Substitutions in a nanobody designed against tRNA1(Val) (adenine(37)-N6)-methyltransferase

The target is tRNA1(Val) (adenine(37)-N6)-methyltransferase from Flavobacteriales.

Target sequence: MKPFRFKKFTVQQHKEVFRVGTDGVLLGALADVSDAKNILEVGTGTGLVALMTAQRNPTSNITAIDVNPVAAELAAKNFLESHFGHRMRAMHCDYKTFGTQKKFDLIISNPPYFETNPSEKDATARQQRELSFKTLISKTAEILATEGRFCVIIPFPAGPTFEKTCEENKLFLLRRITVYGNANVEPKRLILEFSSNKNISVSEEIFVTEKAPRVYSEQYLKATADFHEFE

Starting nanobody, numbered sequentially along the chain: QVQLVESGGRLVQTGGSLRLSCAASGDLSSVTYMGWFRQAPGKEREFVAAISWEGGSTYYADSVAGRFTISRDNAKNTVALQMNSLKPEDTAIYYCAAFIFSSDPKDGRYWGQGTQVTVSS

Structure prediction before any mutation:
Amino acid sequence: MKPFRFKKFTVQQHKEVFRVGTDGVLLGALADVSDAKNILEVGTGTGLVALMTAQRNPTSNITAIDVNPVAAELAAKNFLESHFGHRMRAMHCDYKTFGTQKKFDLIISNPPYFETNPSEKDATARQQRELSFKTLISKTAEILATEGRFCVIIPFPAGPTFEKTCEENKLFLLRRITVYGNANVEPKRLILEFSSNKNISVSEEIFVTEKAPRVYSEQYLKATADFHEFE
Amino acid sequence: QVQLVESGGRLVQTGGSLRLSCAASGDLSSVTYMGWFRQAPGKEREFVAAISWEGGSTYYADSVAGRFTISRDNAKNTVALQMNSLKPEDTAIYYCAAFIFSSDPKDGRYWGQGTQVTVSS
């Protein structure tokens, strides 16, 4: 597969690994990565979000894990080939059993979900998605540092259930970004940020990716200006 | 605080083989990867191969995959690069590197002095 080139790093791709896509780019560009020193990415795939995080937060140590051994190997190679590799590592690991003695200031994930499944009405597929989110949330609550942040991008319809499950695990909503592909269509994604500390109010934001079919919005161009090689 | 000493670079013929060695000393407790980079005249230093210090997973640049093999001897804190089927484009100074997982951006990457590999046609 062809590599995806950014201004400061290149992402090698593989047919067995989830491609560089808009969800990963948006998460990597919009997540609040400031002040975090120990960062974990769950489900790293190609390592895209980890690389974007490394670029935006130059003092962080980043651990990226994936249950797919091909993905973990690819992410490690992408890190090693970047200028950020000395503070990045990739691990083949199931998050459920991820053993660590340290807590993380930021946990970030573009988790797998079944939105593109043609049988979206299938109760089994929906149950499996909900169990996957529950596992992600419960493990995150266990290893997130005091005042740490948890940031995800998920399908818009999954928002209410995801938020409720987080609250049940004492992860409190801090920021909600509602993502539209186009201003004239229904929202497609949520970017959600949670904290282990309860907050007085939630930040609400709207993000529109395209102003017209295949024409990026001003928001998108501004958010990704330090990454994309537009021309 | 990490010292790296390469050895083994020399002149070889196209199609030949060569083994590079890197001895590491100092505080290795936080090393995550050790590996090899190379720099040809007028080009930027590029990744060649690395081995995870924990777990022993190996990684190779596409240009050398299938021809080069990285290995380590933890008892001696050495990393070796076996280079087979050498091509003129493999001609470069080869640097050993150690990556230290650290929150200080001034820490984290240590280099050896480099060893010259020249592949003649």
């Amino acid at each position: 597969m062809k590599p995806f080139r950014f201004k400061k790093f290149t992402v090698q791709q593989h047919k067995e690994v989830f491609r560089v896509g808009t969800d990963g780019v948006l998460l990597g560009a919009l997540a609040d990565v400031s002040d975090a020193k120990n960062i974990l990415e769950v489900g790293t795939g190609t390592g895209l979000v980890a690389l974007m995080t490394a670029q935006r937060n130059p003092t962080s140590n980043i651990t990226a894990i994936d249950v797919n051994p091909v993905a973990a190997e690819l992410a490690a190679k992408n890190f090693l080939e970047s200028h950020f590799g000395h503070r990045m590592r990739a691990m083949h690991c199931d998050y459920k059993t991820f053993g660590t003695q340290k807590k993380f200031d930021l946990i970030i994930s573009n988790p797998p979900y079944f939105e593109t499944n043609p049988s979206e009405k299938d109760a089994t597929a929906r149950q499996q998605r909900e169990l996957s989110f529950k596992t992600l949330i419960s493990k995150t609550a266990e290893i997130l540092a005091t005042e740490g942040r948890f940031c995800v991008i998920i399908p818009f319809p999954a928002g209410p259930t995801f938020e409720k499950t987080c609250e049940e695990n004492k992860l409190f909503l801090l920021r909600r970004i509602t993502v539209y592909g186009n201003a004239n269509v229904e929202p497609k994604r949520l970017i959600l940020e949670f904290s282990s500390n309860k907050n007085i109010s939630v930040s609400e934001e709207i993000f529109v990716t395209e102003k017209a079919p295949r024409v990026y919005s001003e928001q998108y161009l501004k958010a990704t200006a330090d990454f994309h090689e537009f021309e | 605080q990490v010292q790296l000493v390469e050895s083994g670079g020399r002149l070889v013929q196209t199609g030949g083989s060569l083994r590079l060695s890197c001895a590491a000393s100092g505080d290795l407790s936080s090393v995550t990867y050790m590996g090899w980079f190379r720099q040809a005249p007028g080009k930027e230093r590029e990744f060649v191969a690395a081995i995870s210090w924990e777990g022993g997973s190996t990684y190779y640049a596409d240009s050398v995959a299938g021809r080069f093999t990285i290995s380590r001897d933890n008892a001696k804190n050495t990393v070796a690069l076996q280079m087979n089927s050498l091509k003129p484009e493999d001609t470069a100074i080869y640097y050993c590197a150690a990556f230290i997982f650290s929150s200080d951006p001034k820490d984290g990457r240590y280099w050896g002095q480099g060893t010259q590999v020249t592949v003649s046609s």

All structures and outcomes described here come from computational prediction, and none from measurement.

Step 1. When D107S is introduced into the starting design, predicted binding is greatly weakened. D107, in the binder's CDR3, only grazes target H86, yet the serine variant cannot be placed on the target with confidence. So slight a contact does not explain the loss, although the aspartate may help to hold the loop in shape.

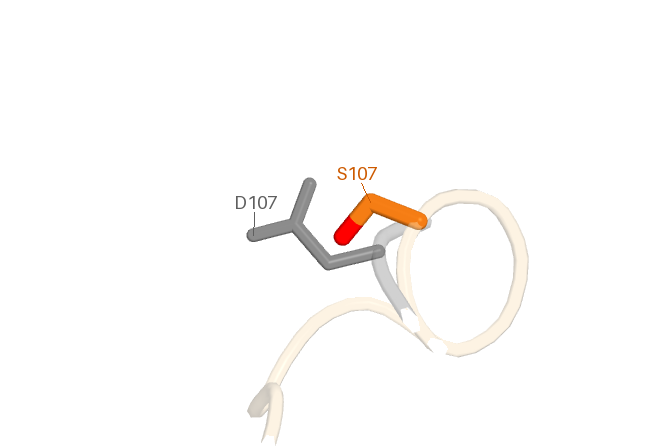
D107S laid onto the earlier design's pose, with no target residue near enough to draw; in the close-ups, old side chains are gray, new ones orange and target residues blue. The close-ups each come from a single predicted structure, whose polar contacts are dashed; only those that persist from model to model count as bonds in the text.

Step 2. F101Y brings a possible loss of affinity in the model. F101 of CDR3 lies against target N61, I62, R87, M88 and R89. Tyrosine keeps most of these contacts and hydrogen bonds to target T63, while binder R109 gains a hydrogen bond to the backbone of target S82. However, the ring leaves M88, and binder P105 comes away from target T59. The new polar contacts apparently fail to make up for the lost packing.

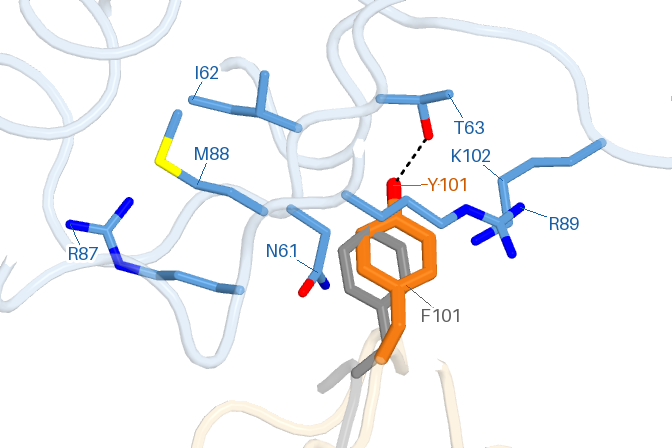
F101Y with target N61, I62, T63, R87, M88, R89 and K102.

Step 3. With F99V, the computed affinity for the target falls. The phenylalanine, also in CDR3, rests on target L80 and the loop residues G85 and H86. Valine is still hydrophobic but is probably too short to span that surface, and the variant has no reliable pose.

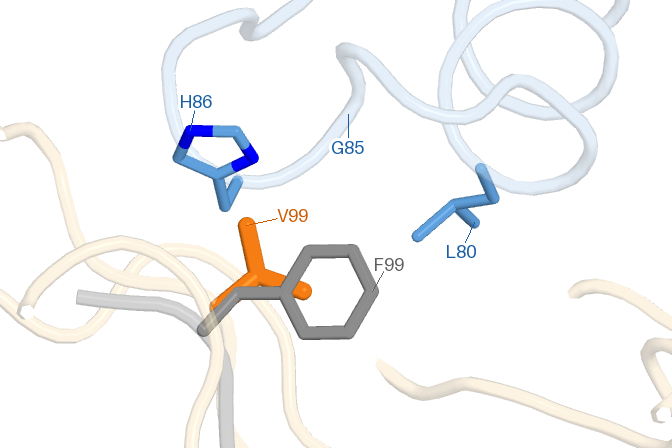
F99V with target L80, G85 and H86.

Step 4. On this prediction, R109Y would make binding much weaker. R109 of CDR3 brushes the target stretch from S82 to H86, whereas with tyrosine the model finds no convincing arrangement of the complex. A rigid aromatic ring may suit this edge of the interface less well than a flexible chain with a polar tip.

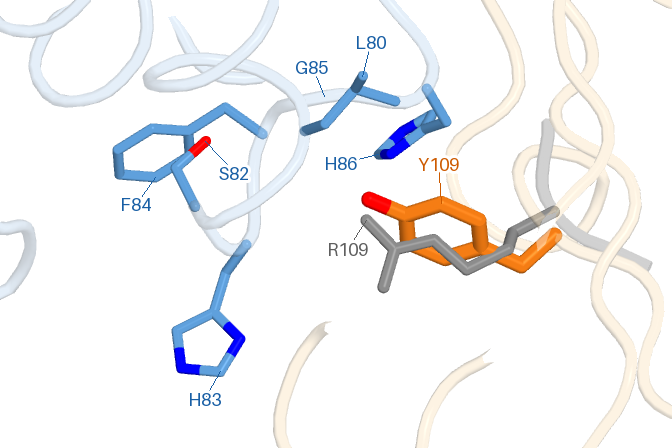
R109Y with target L80, S82, H83, F84, G85 and H86.

Step 5. The result for G108S is far poorer predicted binding. This CDR3 glycine makes only marginal contact with target H86, and adding a side chain leaves the pose uncertain. The contacts offer little explanation, but the loop may need a backbone conformation, or a tight clearance, that glycine permits.

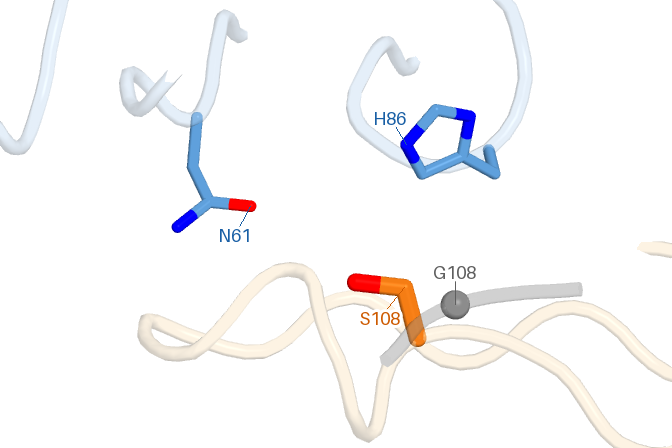
G108S with target N61 and H86.

Step 6. When Y59D is introduced, modelled binding is sharply reduced. Y59 of CDR2 lies along a target helix, against E73, A76 and L80, and the aspartate variant has no dependable pose. The likely cause is the loss of a broad ring that covers the nonpolar A76 and L80, perhaps compounded by placing a negative charge near E73.

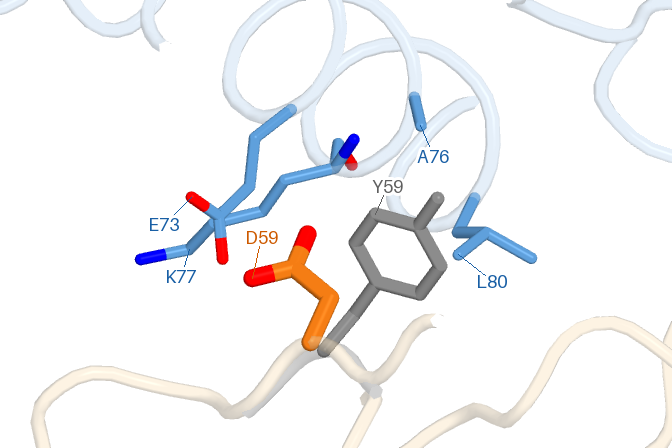
Y59D laid onto the earlier design's pose, with target E73, A76, K77 and L80.

Step 7. S103G signals a large gain in predicted affinity. The CDR3 serine sits at the fringe of target T59 and N61, and glycine makes no lasting contact with the target. The backbone hydrogen bond from binder Y60 to target K77 also disappears, so the contacts do not account for the gain. Glycine may let the loop settle more comfortably around the neighboring F101 and S102. The S103G variant becomes the current lead.

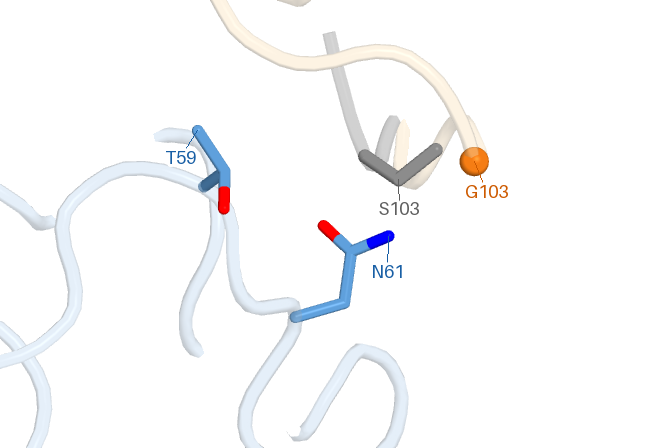
S103G with target T59 and N61.

Step 8. With R109L, predicted affinity drops far below that of the current lead. In the lead, binder R109 packs against target H86, but the leucine variant cannot be positioned reliably. Like tyrosine in step 4, leucine puts a bulky, largely nonpolar group here, which suggests that hydrophobic bulk is a poor match for this histidine and its surroundings.

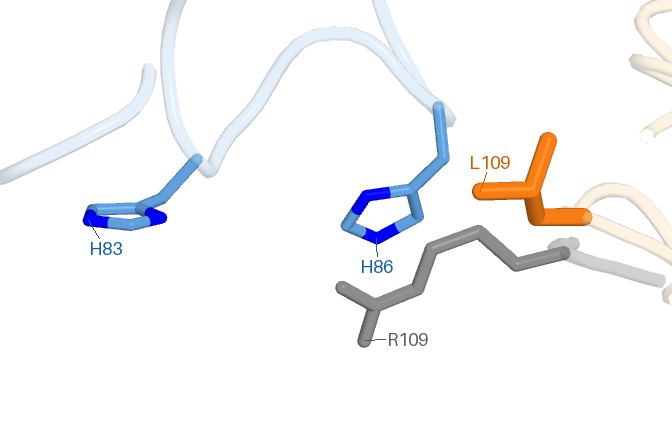
R109L with target H83 and H86.

Step 9. According to the model, Y59M would make binding much weaker. The binder tyrosine's contacts with target E73, A76 and L80 give way to an unresolved pose. Methionine is uncharged and hydrophobic, so charge repulsion cannot explain both this result and that of Y59D. The common factor appears to be removal of the flat tyrosine side chain from the helix surface.

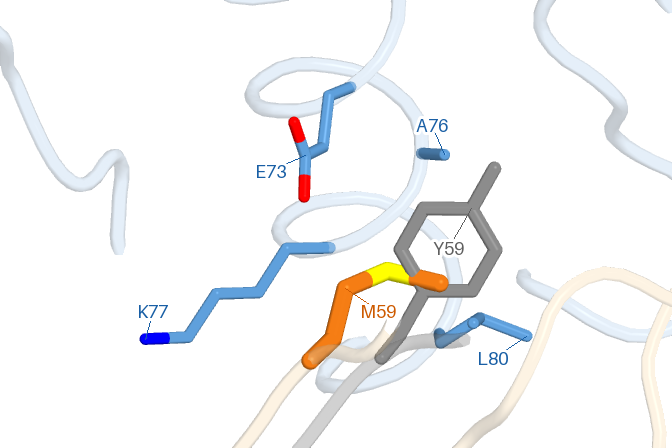
Y59M with target E73, A76, K77 and L80.

Step 10. For P105E, the prediction is much poorer binding. P105 of CDR3 rests against T59 in a target loop, and no trustworthy pose emerges with glutamate. Proline supplies both a small nonpolar surface and a constrained backbone. A flexible, charged residue removes both, and either loss could be responsible.

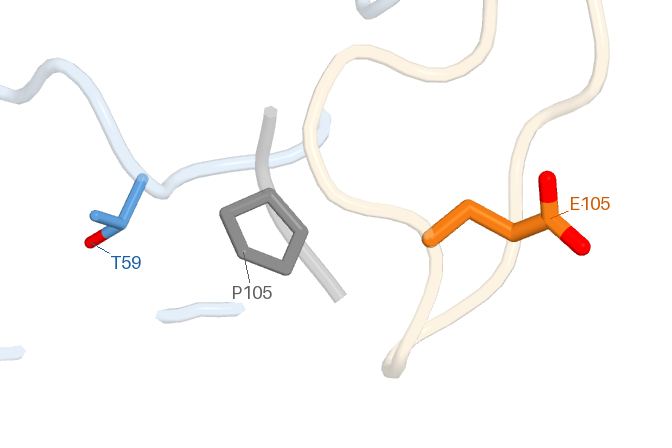
P105E laid onto the earlier design's pose, with target T59.

Step 11. When R109Q is introduced into the current lead, predicted binding improves. Glutamine packs against target H86 just as arginine does, so the contacts alone do not distinguish them. Set beside the tyrosine and leucine variants, the result suggests that the position prefers a flexible, polar side chain and does not need a positive charge. The design carrying S103G+R109Q is now the current lead.

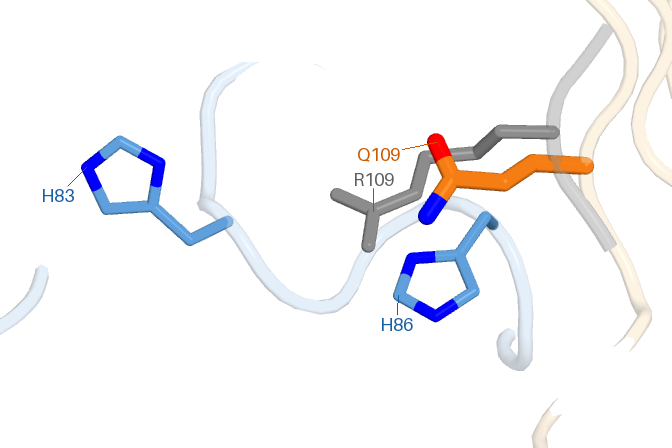
R109Q with target H83 and H86.

Step 12. F101V points to a large loss of computed affinity. The binder's phenylalanine bridges target N61 and I62 on one side and R87, M88 and R89 on the other, and with valine the pose is no longer well defined. Valine probably cannot fill this site. Since tyrosine also fares worse, though less severely, the site seems to favor a large ring without a polar tip.

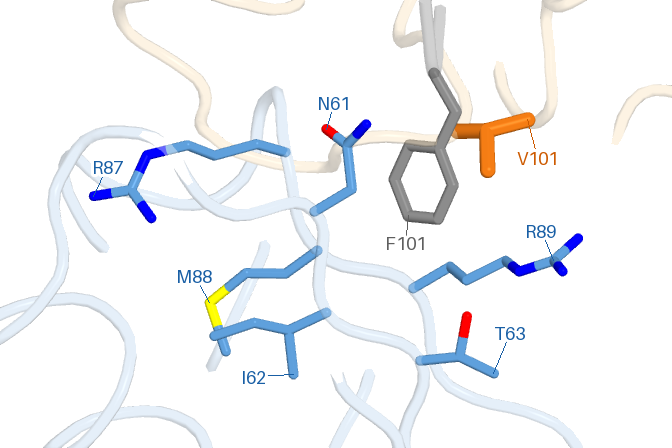
F101V laid onto the earlier design's pose, with target N61, I62, T63, R87, M88 and R89.

Step 13. With I100V, predicted affinity stays about where it was. Both residues make only glancing contact with target H86, so the lost methyl group probably contributes little, even though this CDR3 position lies between F99 and F101. The current lead keeps its isoleucine.

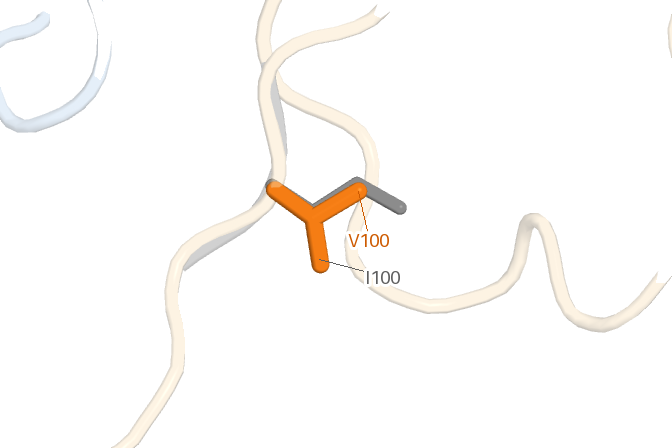
I100V, with no target residue near enough to draw.

Step 14. On this prediction, F99D would weaken binding severely. In place of the phenylalanine's packing against target L80, G85 and H86, the binder adopts a different pose in which D99 forms a salt bridge with target R189. That bridge belongs to another arrangement of the complex and adds nothing to the original interface. Together with F99V, the result suggests that the original site needs a large hydrophobic side chain.

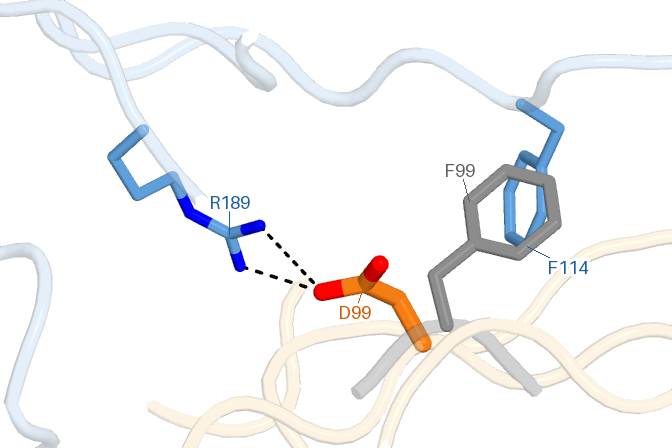
F99D with target F114 and R189, the old binder being laid onto the new pose.

Step 15. The outcome of S52D is improved predicted binding. S52 of CDR2 has no persistent contact with the target, whereas aspartate forms a salt bridge with R89 on a target strand. The gain plausibly comes from giving that arginine a complementary charge at a position with no steady contact to sacrifice. S52D is carried forward.

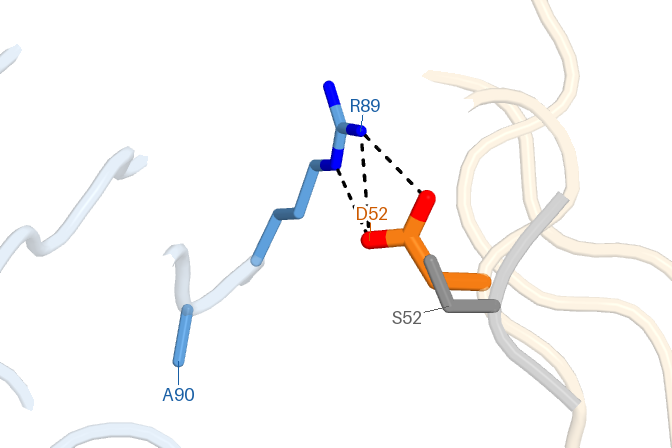
S52D with target R89 and A90.

The best design overall carries S52D+S103G+R109Q. It is predicted to bind far better than the starting nanobody, and its interface is modelled with confidence.

Final sequence: QVQLVESGGRLVQTGGSLRLSCAASGDLSSVTYMGWFRQAPGKEREFVAAIDWEGGSTYYADSVAGRFTISRDNAKNTVALQMNSLKPEDTAIYYCAAFIFSGDPKDGQYWGQGTQVTVSS

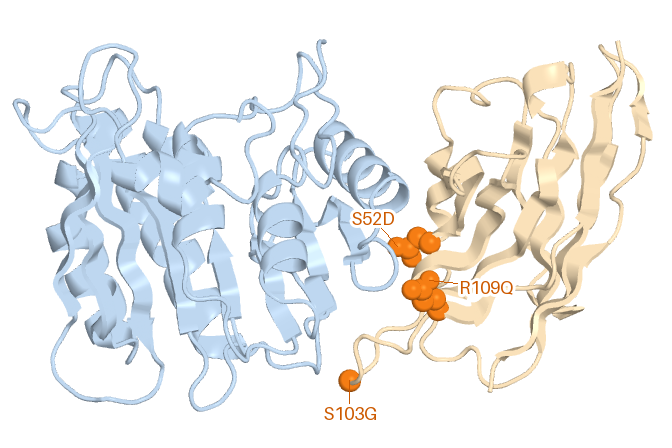
The whole final complex, with the target in pale blue, the binder in pale orange and the side chains that differ from the start as orange spheres.

Against this target, the predictions favor aromatic side chains at three binder positions. Y59 covers the target helix at E73, A76, K77 and L80, F99 meets the target loop at G85 and H86, and F101 spans target N61, I62 and R87 to R89. Binder Y33, F47 and A50 also gather on target L80, although they are not varied here.

Around this core, the models favor acidic residues facing the target's basic ones. Binder D52 and E54 both pair with target R89, against which binder T32 and Y33 also pack, and binder D62 pairs with target K77. Of these, only D52 is tested by substitution. Further hydrogen bonds link binder Y33 to the backbone of target A90, and the backbone of binder S102 to target N61. In CDR3, the predictions prefer glycine at 103, proline at 105 against target T59, and a neutral, polar glutamine at 109 against target H86, while position 100 accepts isoleucine or valine.

The predictions argue against replacing the three rings with smaller or nonaromatic side chains, adding a hydroxyl to F101, or placing hydrophobic bulk at 109. They also favor keeping binder D107 and G108, where serine is costly even though the original residues scarcely reach the target.